The target is the YokE-like PH domain-containing protein of Kineococcus radiotolerans.

Target sequence: MLSSDPTAARALLTGRMAQDGERVLAELTLSGGALGGAGALAVGPERLWLAQPQLLGGPSVASVALSEVGAGSCRPRPALLGGCRLVLKVSGRAVRFATPAAADEVARFLAALEDARR

Starting binder sequence: QIDILDFLKSQVKVYRRENKKKVKELLKEVKKLLKEGKYEEAAKLAGKYIIKNYDLPPNVTKEDVDEAAENEEEAKELGKWLLEEFEDLFDLFN

Here is the predicted structure of the unmutated complex.
């Protein structure tokens, strides 16, 4: 069981990005929750990448062109849970992720995403 | 590559298929308890679900969850957080 350990998902993410020639410009660890286990988001030069365990299966990798990614924001989660809730616009829809990262780390990730989107 | 939105939508579909009735009743009860000002009771329901389904920080114990439920402000925040979590989740599906 790797739901609380993002290591396998992060390794898969790094491998798939390398296969596509996409170097990692920024990375954010994701916390596990209702929809699956711990994983990561990563910004590449042309794509935003996600790796996360599936509810029915092991970790999988998804991505989307940066042209489809819009504004992001974060909010602290309750102290008991820690970290932040990250909200991104993806293809016109708000999508939400949880991260153990502090707000300033999330802000740096979002800044890197904005820089890559230009 | 799988598109991020398609990936997330498929996970929501699986989750709803497996959990729809139970989650709907949980959210309805948490919402009712919050409206009635019964924050400890709402937080206990939310906490039970969170312990079962979410990663907690390594230094957080079951006793910390129980203590949070007994603190009025923390209990209210926990109950509200759970409602927001699922409202946002189902927005993605639509």
């Amino acid at each position: 069981m790797l739901s609380s350990d993002p290591t396998a998902a992060r390794a898969l993410l790094t491998g798939r990005m390398a296969q596509d020639g996409e170097r990692v410009l920024a990375e954010l660890t994701l916390s596990g929750g209702a929809l699956g286990g711990a994983g990561a988001l990563a910004v590449g030069p042309e794509r935003l990448w996600l790796a996360q365990p599936q509810l029915l299966g092991g970790p999988s990798v998804a991505s989307v062109a940066l042209s489809e990614v819009g504004a992001g924001s974060c909010r602290p989660r309750p102290a008991l849970l820690g970290g932040c809730r990250l909200v991104l616009k993806v293809s016109g829809r708000a999508v939400r992720f949880a991260t153990p990262a502090a707000a300033d780390e999330v802000a740096r990730f979002l800044a890197a995403l904005e820089d890559a989107r230009r | 590559q799988i598109d991020i939105l398609d990936f997330l939508k498929s996970q929501v579909k699986v989750y709803r298929r497996e959990n729809k009735k139970k989650v709907k009743e949980l959210l309805k009860e948490v919402k009712k308890l919050l409206k009635e000002g019964k924050y400890e009771e709402a937080a206990k329901l939310a906490g039970k679900y969170i312990i079962k389904n979410y990663d907690l920080p390594p230094n957080v114990t079951k006793e910390d969850v129980d203590e949070a439920a007994e603190n009025e402000e923390e209990a209210k925040e926990l109950g509200k957080w759970l409602l927001e979590e699922f409202e946002d989740l189902f927005d993605l599906f639509n």

All structures and binding effects described here are computed predictions, and none has been measured.

## Variant 1

What do L5W, Q11S and W81I do to the starting binder, our first parent?

Prediction: Computed binding drops sharply. No reliable pose emerges, so the cause is uncertain. In the parent, helix 1 residue L5 meets target R93, Q11 hydrogen-bonds to the target's L35 backbone, and helix 4 residue W81 covers target P78 and L81.

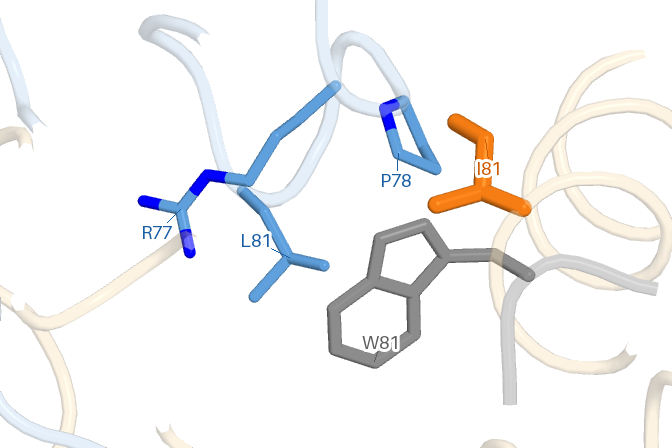
W81I overlaid on the parent's pose near target R77, P78 and L81, with the old side chain gray, the new one orange and target residues blue. Throughout, dashed lines are the polar contacts of just the one model drawn; the text counts only contacts that most of the models share.

## Variant 2

How does the binder respond to Q1H, W81Y and D88N?

Prediction: The modelled interaction is about as strong, and the parent stays. H1 hydrogen-bonds to target D20, while Y81 adds target R77 and R85 to tryptophan's contacts. Neutral N88 gives up salt bridges to target R85 and R96, so gains and losses may cancel.

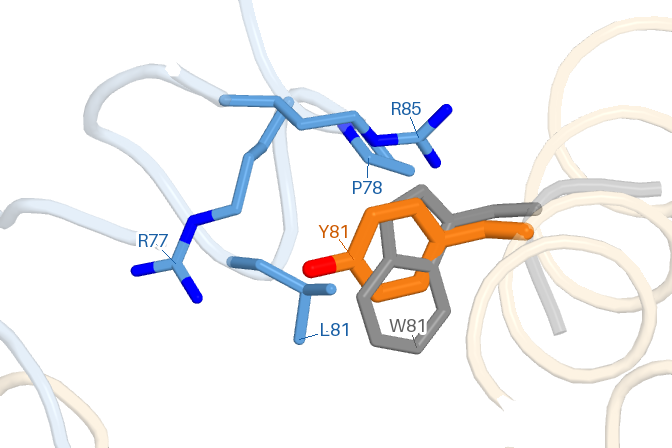
W81Y beside target R77, P78, L81 and R85.

## Variant 3

What follows from Q11F, F86H and L92V?

Prediction: Together they are predicted to diminish binding greatly. Phenylalanine cannot make Q11's side-chain hydrogen bond. In helix 4, F86 only grazed target A34, and L92 bonded to target R93 through its backbone. Without a dependable pose, no single substitution can be blamed.

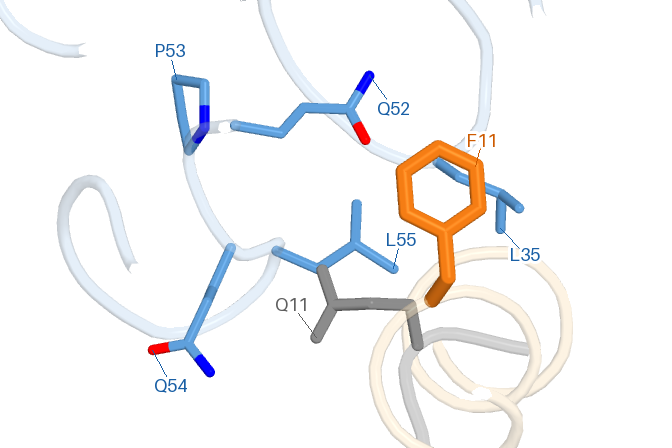
Q11F overlaid on the parent's pose near target L35, Q54 and L55.

## Variant 4

What happens with F7H, W81F, D88W and F93D?

Prediction: Computed binding holds roughly steady, leaving the parent in place. In helix 1, H7 keeps target A62 but loses L50, Q52 and Q54. Possibly compensating, F81 reaches target R77 and R85, and W88 trades salt bridges for contact with target L35 and V95 and a hydrogen bond to A94's backbone. D93 makes no lasting contact.

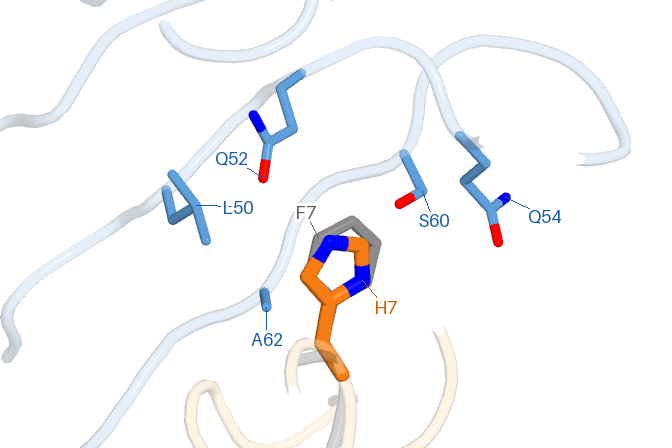
F7H near target L50, Q52, Q54 and A62.

## Variant 5

Where do I2P, W81Y and D88G lead?

Prediction: The modelled interaction gets stronger, and this becomes the parent. P2 preserves the backbone hydrogen bond with target S63. Y81 adds contact with target R77 and R85, including a hydrogen bond from its backbone to R85, while G88 abandons aspartate's salt bridges. Variant 2 also carried W81Y without a gain, so tyrosine alone cannot take the credit.

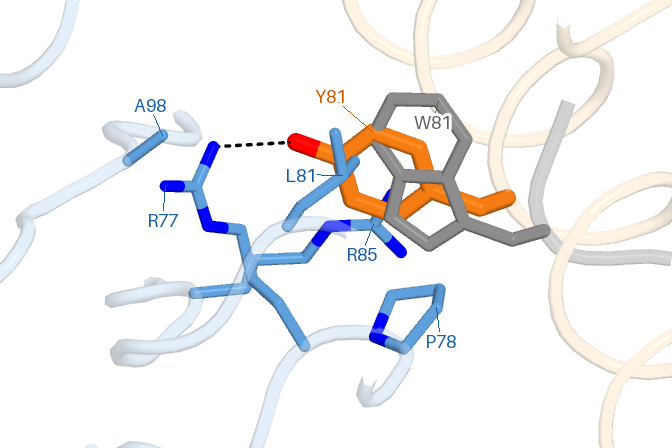
W81Y with target R77, P78, L81, R85 and A98.

## Variant 6

What is the effect of Q1S, D3S, Q11E and V14I?

Prediction: Computed binding hardly moves, so the parent is kept. S1 exchanges contacts with target W49 and V61 to S63 for a hydrogen bond to R16, and S3 remains peripheral. E11 retains target L35 and Q54 and bonds to L55's backbone. I14, like valine, rests against target L55 and L56.

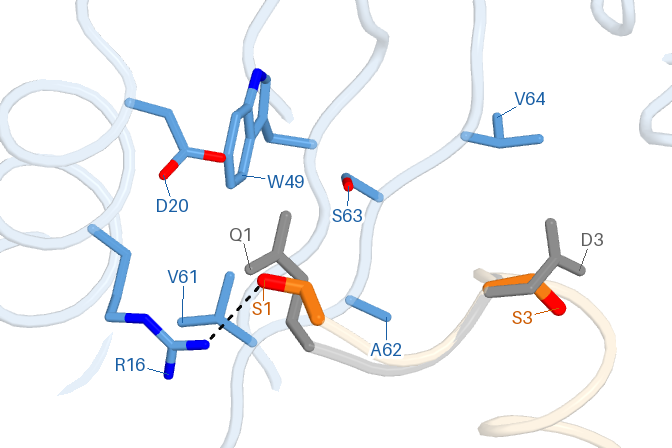
Q1S and D3S near target R16, W49, A62 and S63.

## Variant 7

How do I4E, P57V, E77Y and E85W fare?

Prediction: Computed binding goes down steeply, with no trustworthy pose. Helix 1 residue I4 sat among target L48, L50, V64 and V90, greasy surroundings that probably disfavor a charge. Tryptophan cannot replace E85's salt bridge to target R85. P57 and E77 had little contact to lose.

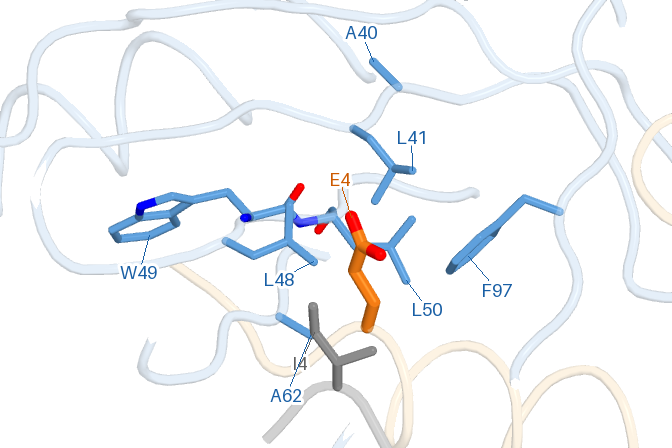
I4E overlaid on the parent's pose near target L48, L50 and A62.

## Variant 8

What comes of Y54A, L78V and G88S?

Prediction: The modelled interaction gets much weaker. In a binder loop, alanine loses Y54's contact with target G33 and A34. The shorter V78 in helix 4 leaves target P78 and L80 for L81, while S88 touches target R96. Reduced coverage of these target loops may explain the decline.

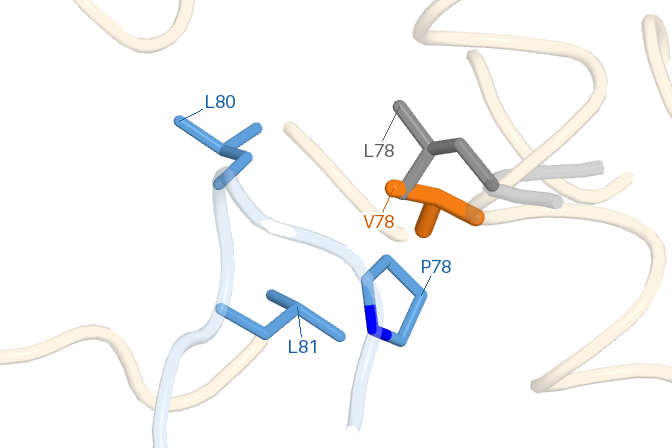
L78V beside target P78, L80 and L81.

## Variant 9

What do F7G, Y54H and E85N change?

Prediction: This trio is predicted to diminish binding substantially, and its placement is uncertain. Glycine removes the ring that spanned target L50, Q52, Q54, S60 and A62, and may loosen helix 1. H54 brings a more polar ring, and N85 lacks the charge that paired with target R85.

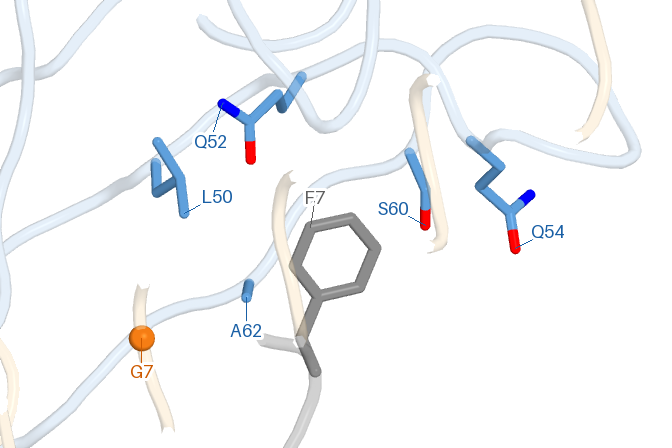
F7G overlaid on the parent's pose near target L50, Q54 and A62.

## Variant 10

What results from L8I, D55L, A68I and Y81F?

Prediction: Computed binding falls far below the parent's. Leucine cannot supply side-chain hydrogen bonds where binder loop residue D55 met target S3 and S4. I8 reshapes a side chain that lay against target L50 and V95, F81 drops a hydroxyl, and A68 had no stable contact. No convincing pose is available to separate these effects.

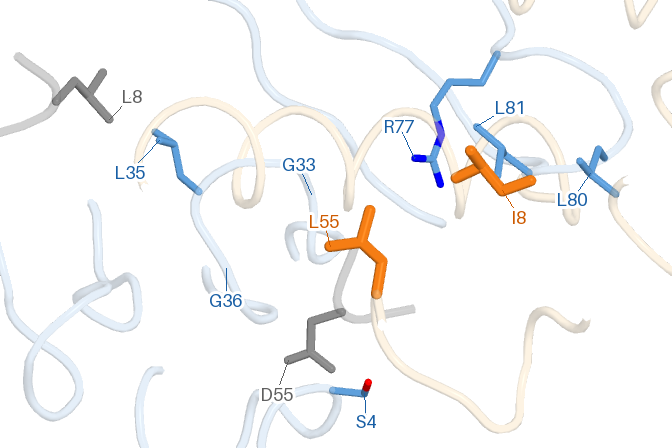
D55L and L8I overlaid on the parent's pose, with target S4, G33 and L35.

## Variant 11

How does the binder take Q11T, E77I and F86M?

Prediction: A much weaker interaction is modelled. T11 keeps target L35 but loses Q54, and M86 leaves target A34, although I77 settles against target P78. Binder Y81 also loses its hydrogen bond to target R85. With new loop contacts appearing too, the size of the drop is hard to explain.

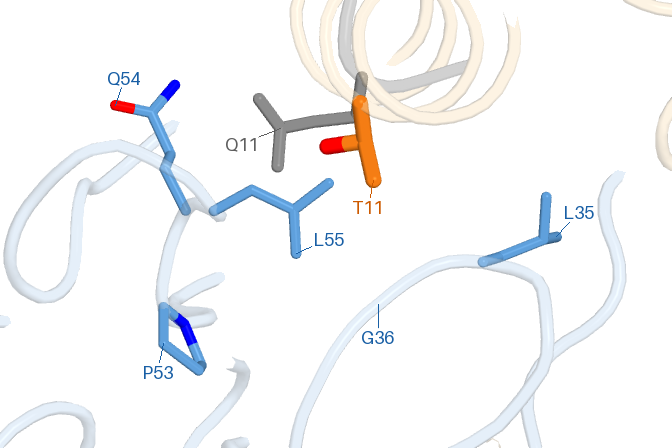
Q11T near target L35, Q54 and L55.

## Variant 12

What happens under D55E, E84Y and E87F?

Prediction: Computed binding goes down heavily, and the pose is unresolved. Tyrosine removes the helix 4 carboxylate that bridged target R75 and R85, a plausible cost. E55 keeps its charge but may be too long beside target S3 and S4. E87 had no regular partner.

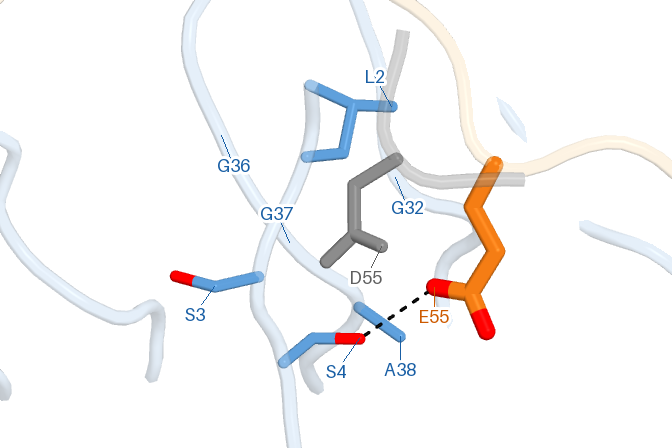
D55E near target S3, S4 and G32.

## Variant 13

What do D3S, V14I, D64S and E85D bring?

Prediction: They are predicted to boost binding, and all pass into the new parent. I14 still meets target L55 and L56, D85 keeps the salt bridge to target R85, and S3 and S64 only brush the target. Binder L5 and L92 gain target S91 and V95, respectively. D3S and V14I also appeared in variant 6 without a gain, and the contacts do not single out a cause.

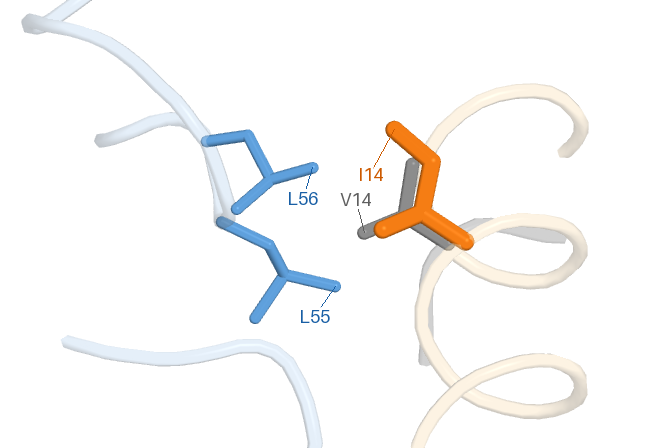
V14I beside target L55 and L56.

## Variant 14

What is the outcome of F7L, E18V and E77D?

Prediction: The modelled interaction gets weaker. L7 retains only target A62, losing the ring's reach to L50, Q52, Q54 and S60. V18 stays clear of the target and D77 still touches target P78, making position 7 the likeliest cause.

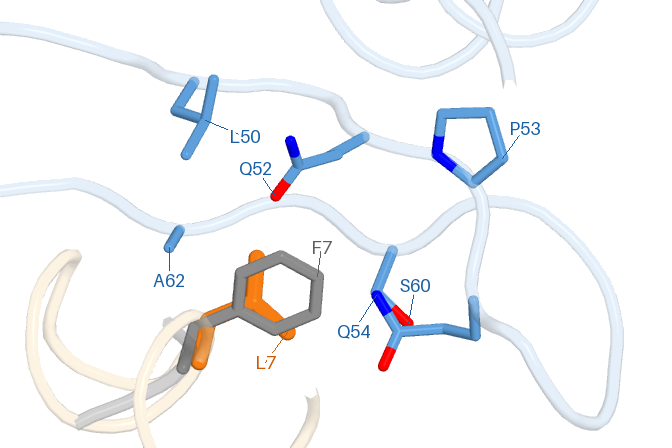
F7L near target L50, Q52, Q54, S60 and A62.

## Variant 15

How do E18R and I51F play out?

Prediction: Computed binding goes up, and both substitutions join the parent. In helix 1, R18 reaches target L56, which glutamate did not, perhaps using its long hydrocarbon stem. F51 in helix 2 makes no persistent target contact but could act indirectly: nearby, binder D55 gains a hydrogen bond to target G32's backbone and P57 meets target L81.

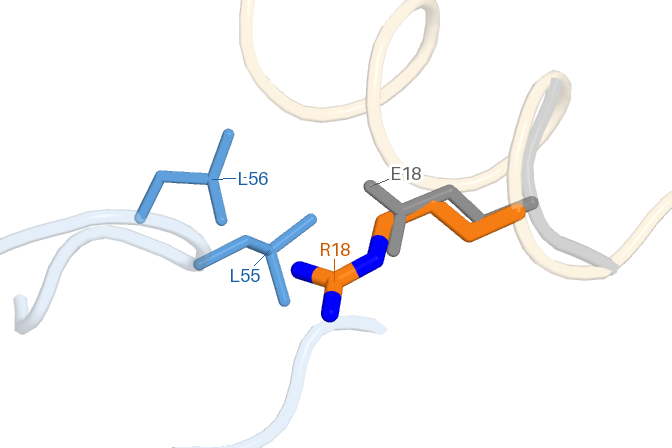
E18R beside target L55 and L56.

## Variant 16

What follows from L5R, Y81K, E84Y and D85W?

Prediction: Predicted binding is greatly diminished, with no credible pose. R5 brings positive charge near target R93, and K81 replaces the ring beside target R77 and R85. The salt bridges from binder positions 84 and 85 become impossible. All four changes seem poorly suited to this arginine-rich surface.

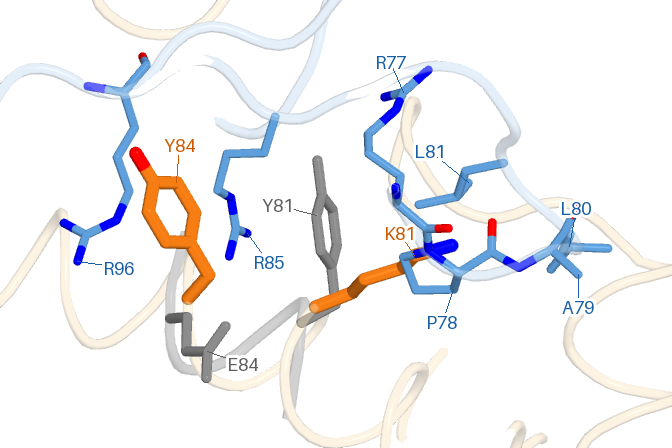
Y81K and E84Y overlaid on the parent's pose near target R77, P78 and R85.

## Variant 17

What do Q1S, I4K, L5Y and L8F do?

Prediction: The modelled interaction weakens dramatically. The binder shifts, and K4 leaves isoleucine's hydrophobic site for target S91, losing the backbone bond with S63. S1 and Y5 disengage, while F8 swaps target L50 for V90. The cost of burying lysine's charge may drive the move.

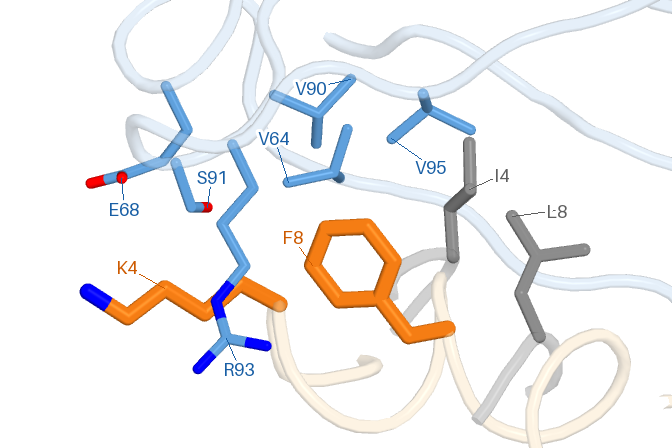
I4K and L8F near target V64, V90, S91 and V95, with the parent overlaid on the new pose.

## Variant 18

How do I4F and D91W turn out?

Prediction: Computed binding declines sharply. F4 stays in the hydrophobic site and even reaches target L41 and F97, but binder Q1 loses target W49 and A62, and P2 loses its backbone bond with target S63. The bulky ring may displace the binder's N-terminus. W91, like aspartate, just skims target R93.

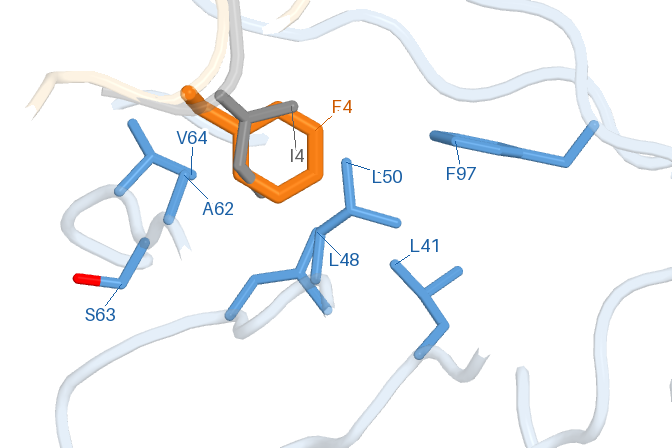
I4F among target L41, L48, L50, V64 and F97.

## What the target wants

Variant 15 is the best design overall, with far stronger predicted binding than the start. It carries I2P, D3S, V14I, E18R, I51F, D64S, W81Y, E85D and D88G.

Final sequence: QPSILDFLKSQVKIYRRRNKKKVKELLKEVKKLLKEGKYEEAAKLAGKYIFKNYDLPPNVTKESVDEAAENEEEAKELGKYLLEDFEGLFDLFN

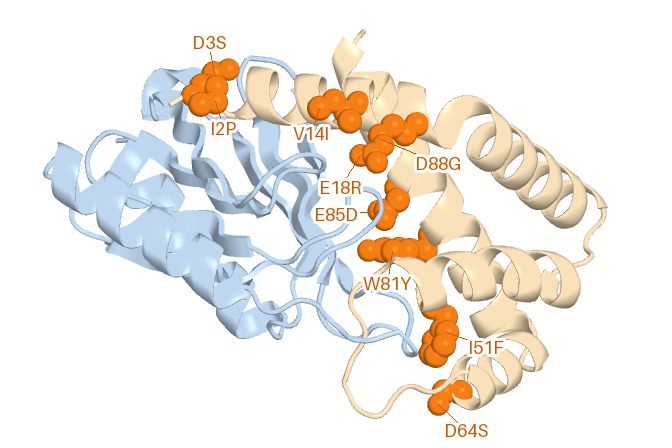
The final complex, with the target pale blue, the binder pale orange and side chains that differ from the start as orange spheres.

Because substitutions came in groups, individual preferences are inferences. In helix 1, the predictions favor isoleucine at 4, phenylalanine at 7 and leucine at 8 against the hydrophobic patch around target L50, with backbone bonds from binder positions 2 and 4 to target S63. Glutamine or glutamate suits position 11, while binder I14 and R18 cover target L56.

In the binder's central loop, they favor keeping Y54 and D55 beside target G32 to A34. In helix 4, they favor leucine at 78 against target L80, an aromatic ring at 81 over target P78 and L81, and acids at 84 and 85 facing target R75 and R85. The acid at 88 appears dispensable.

The predictions argue against charge or extra bulk at binder position 4, smaller side chains at 7 and 54, and removing the negative charges at 84 and 85.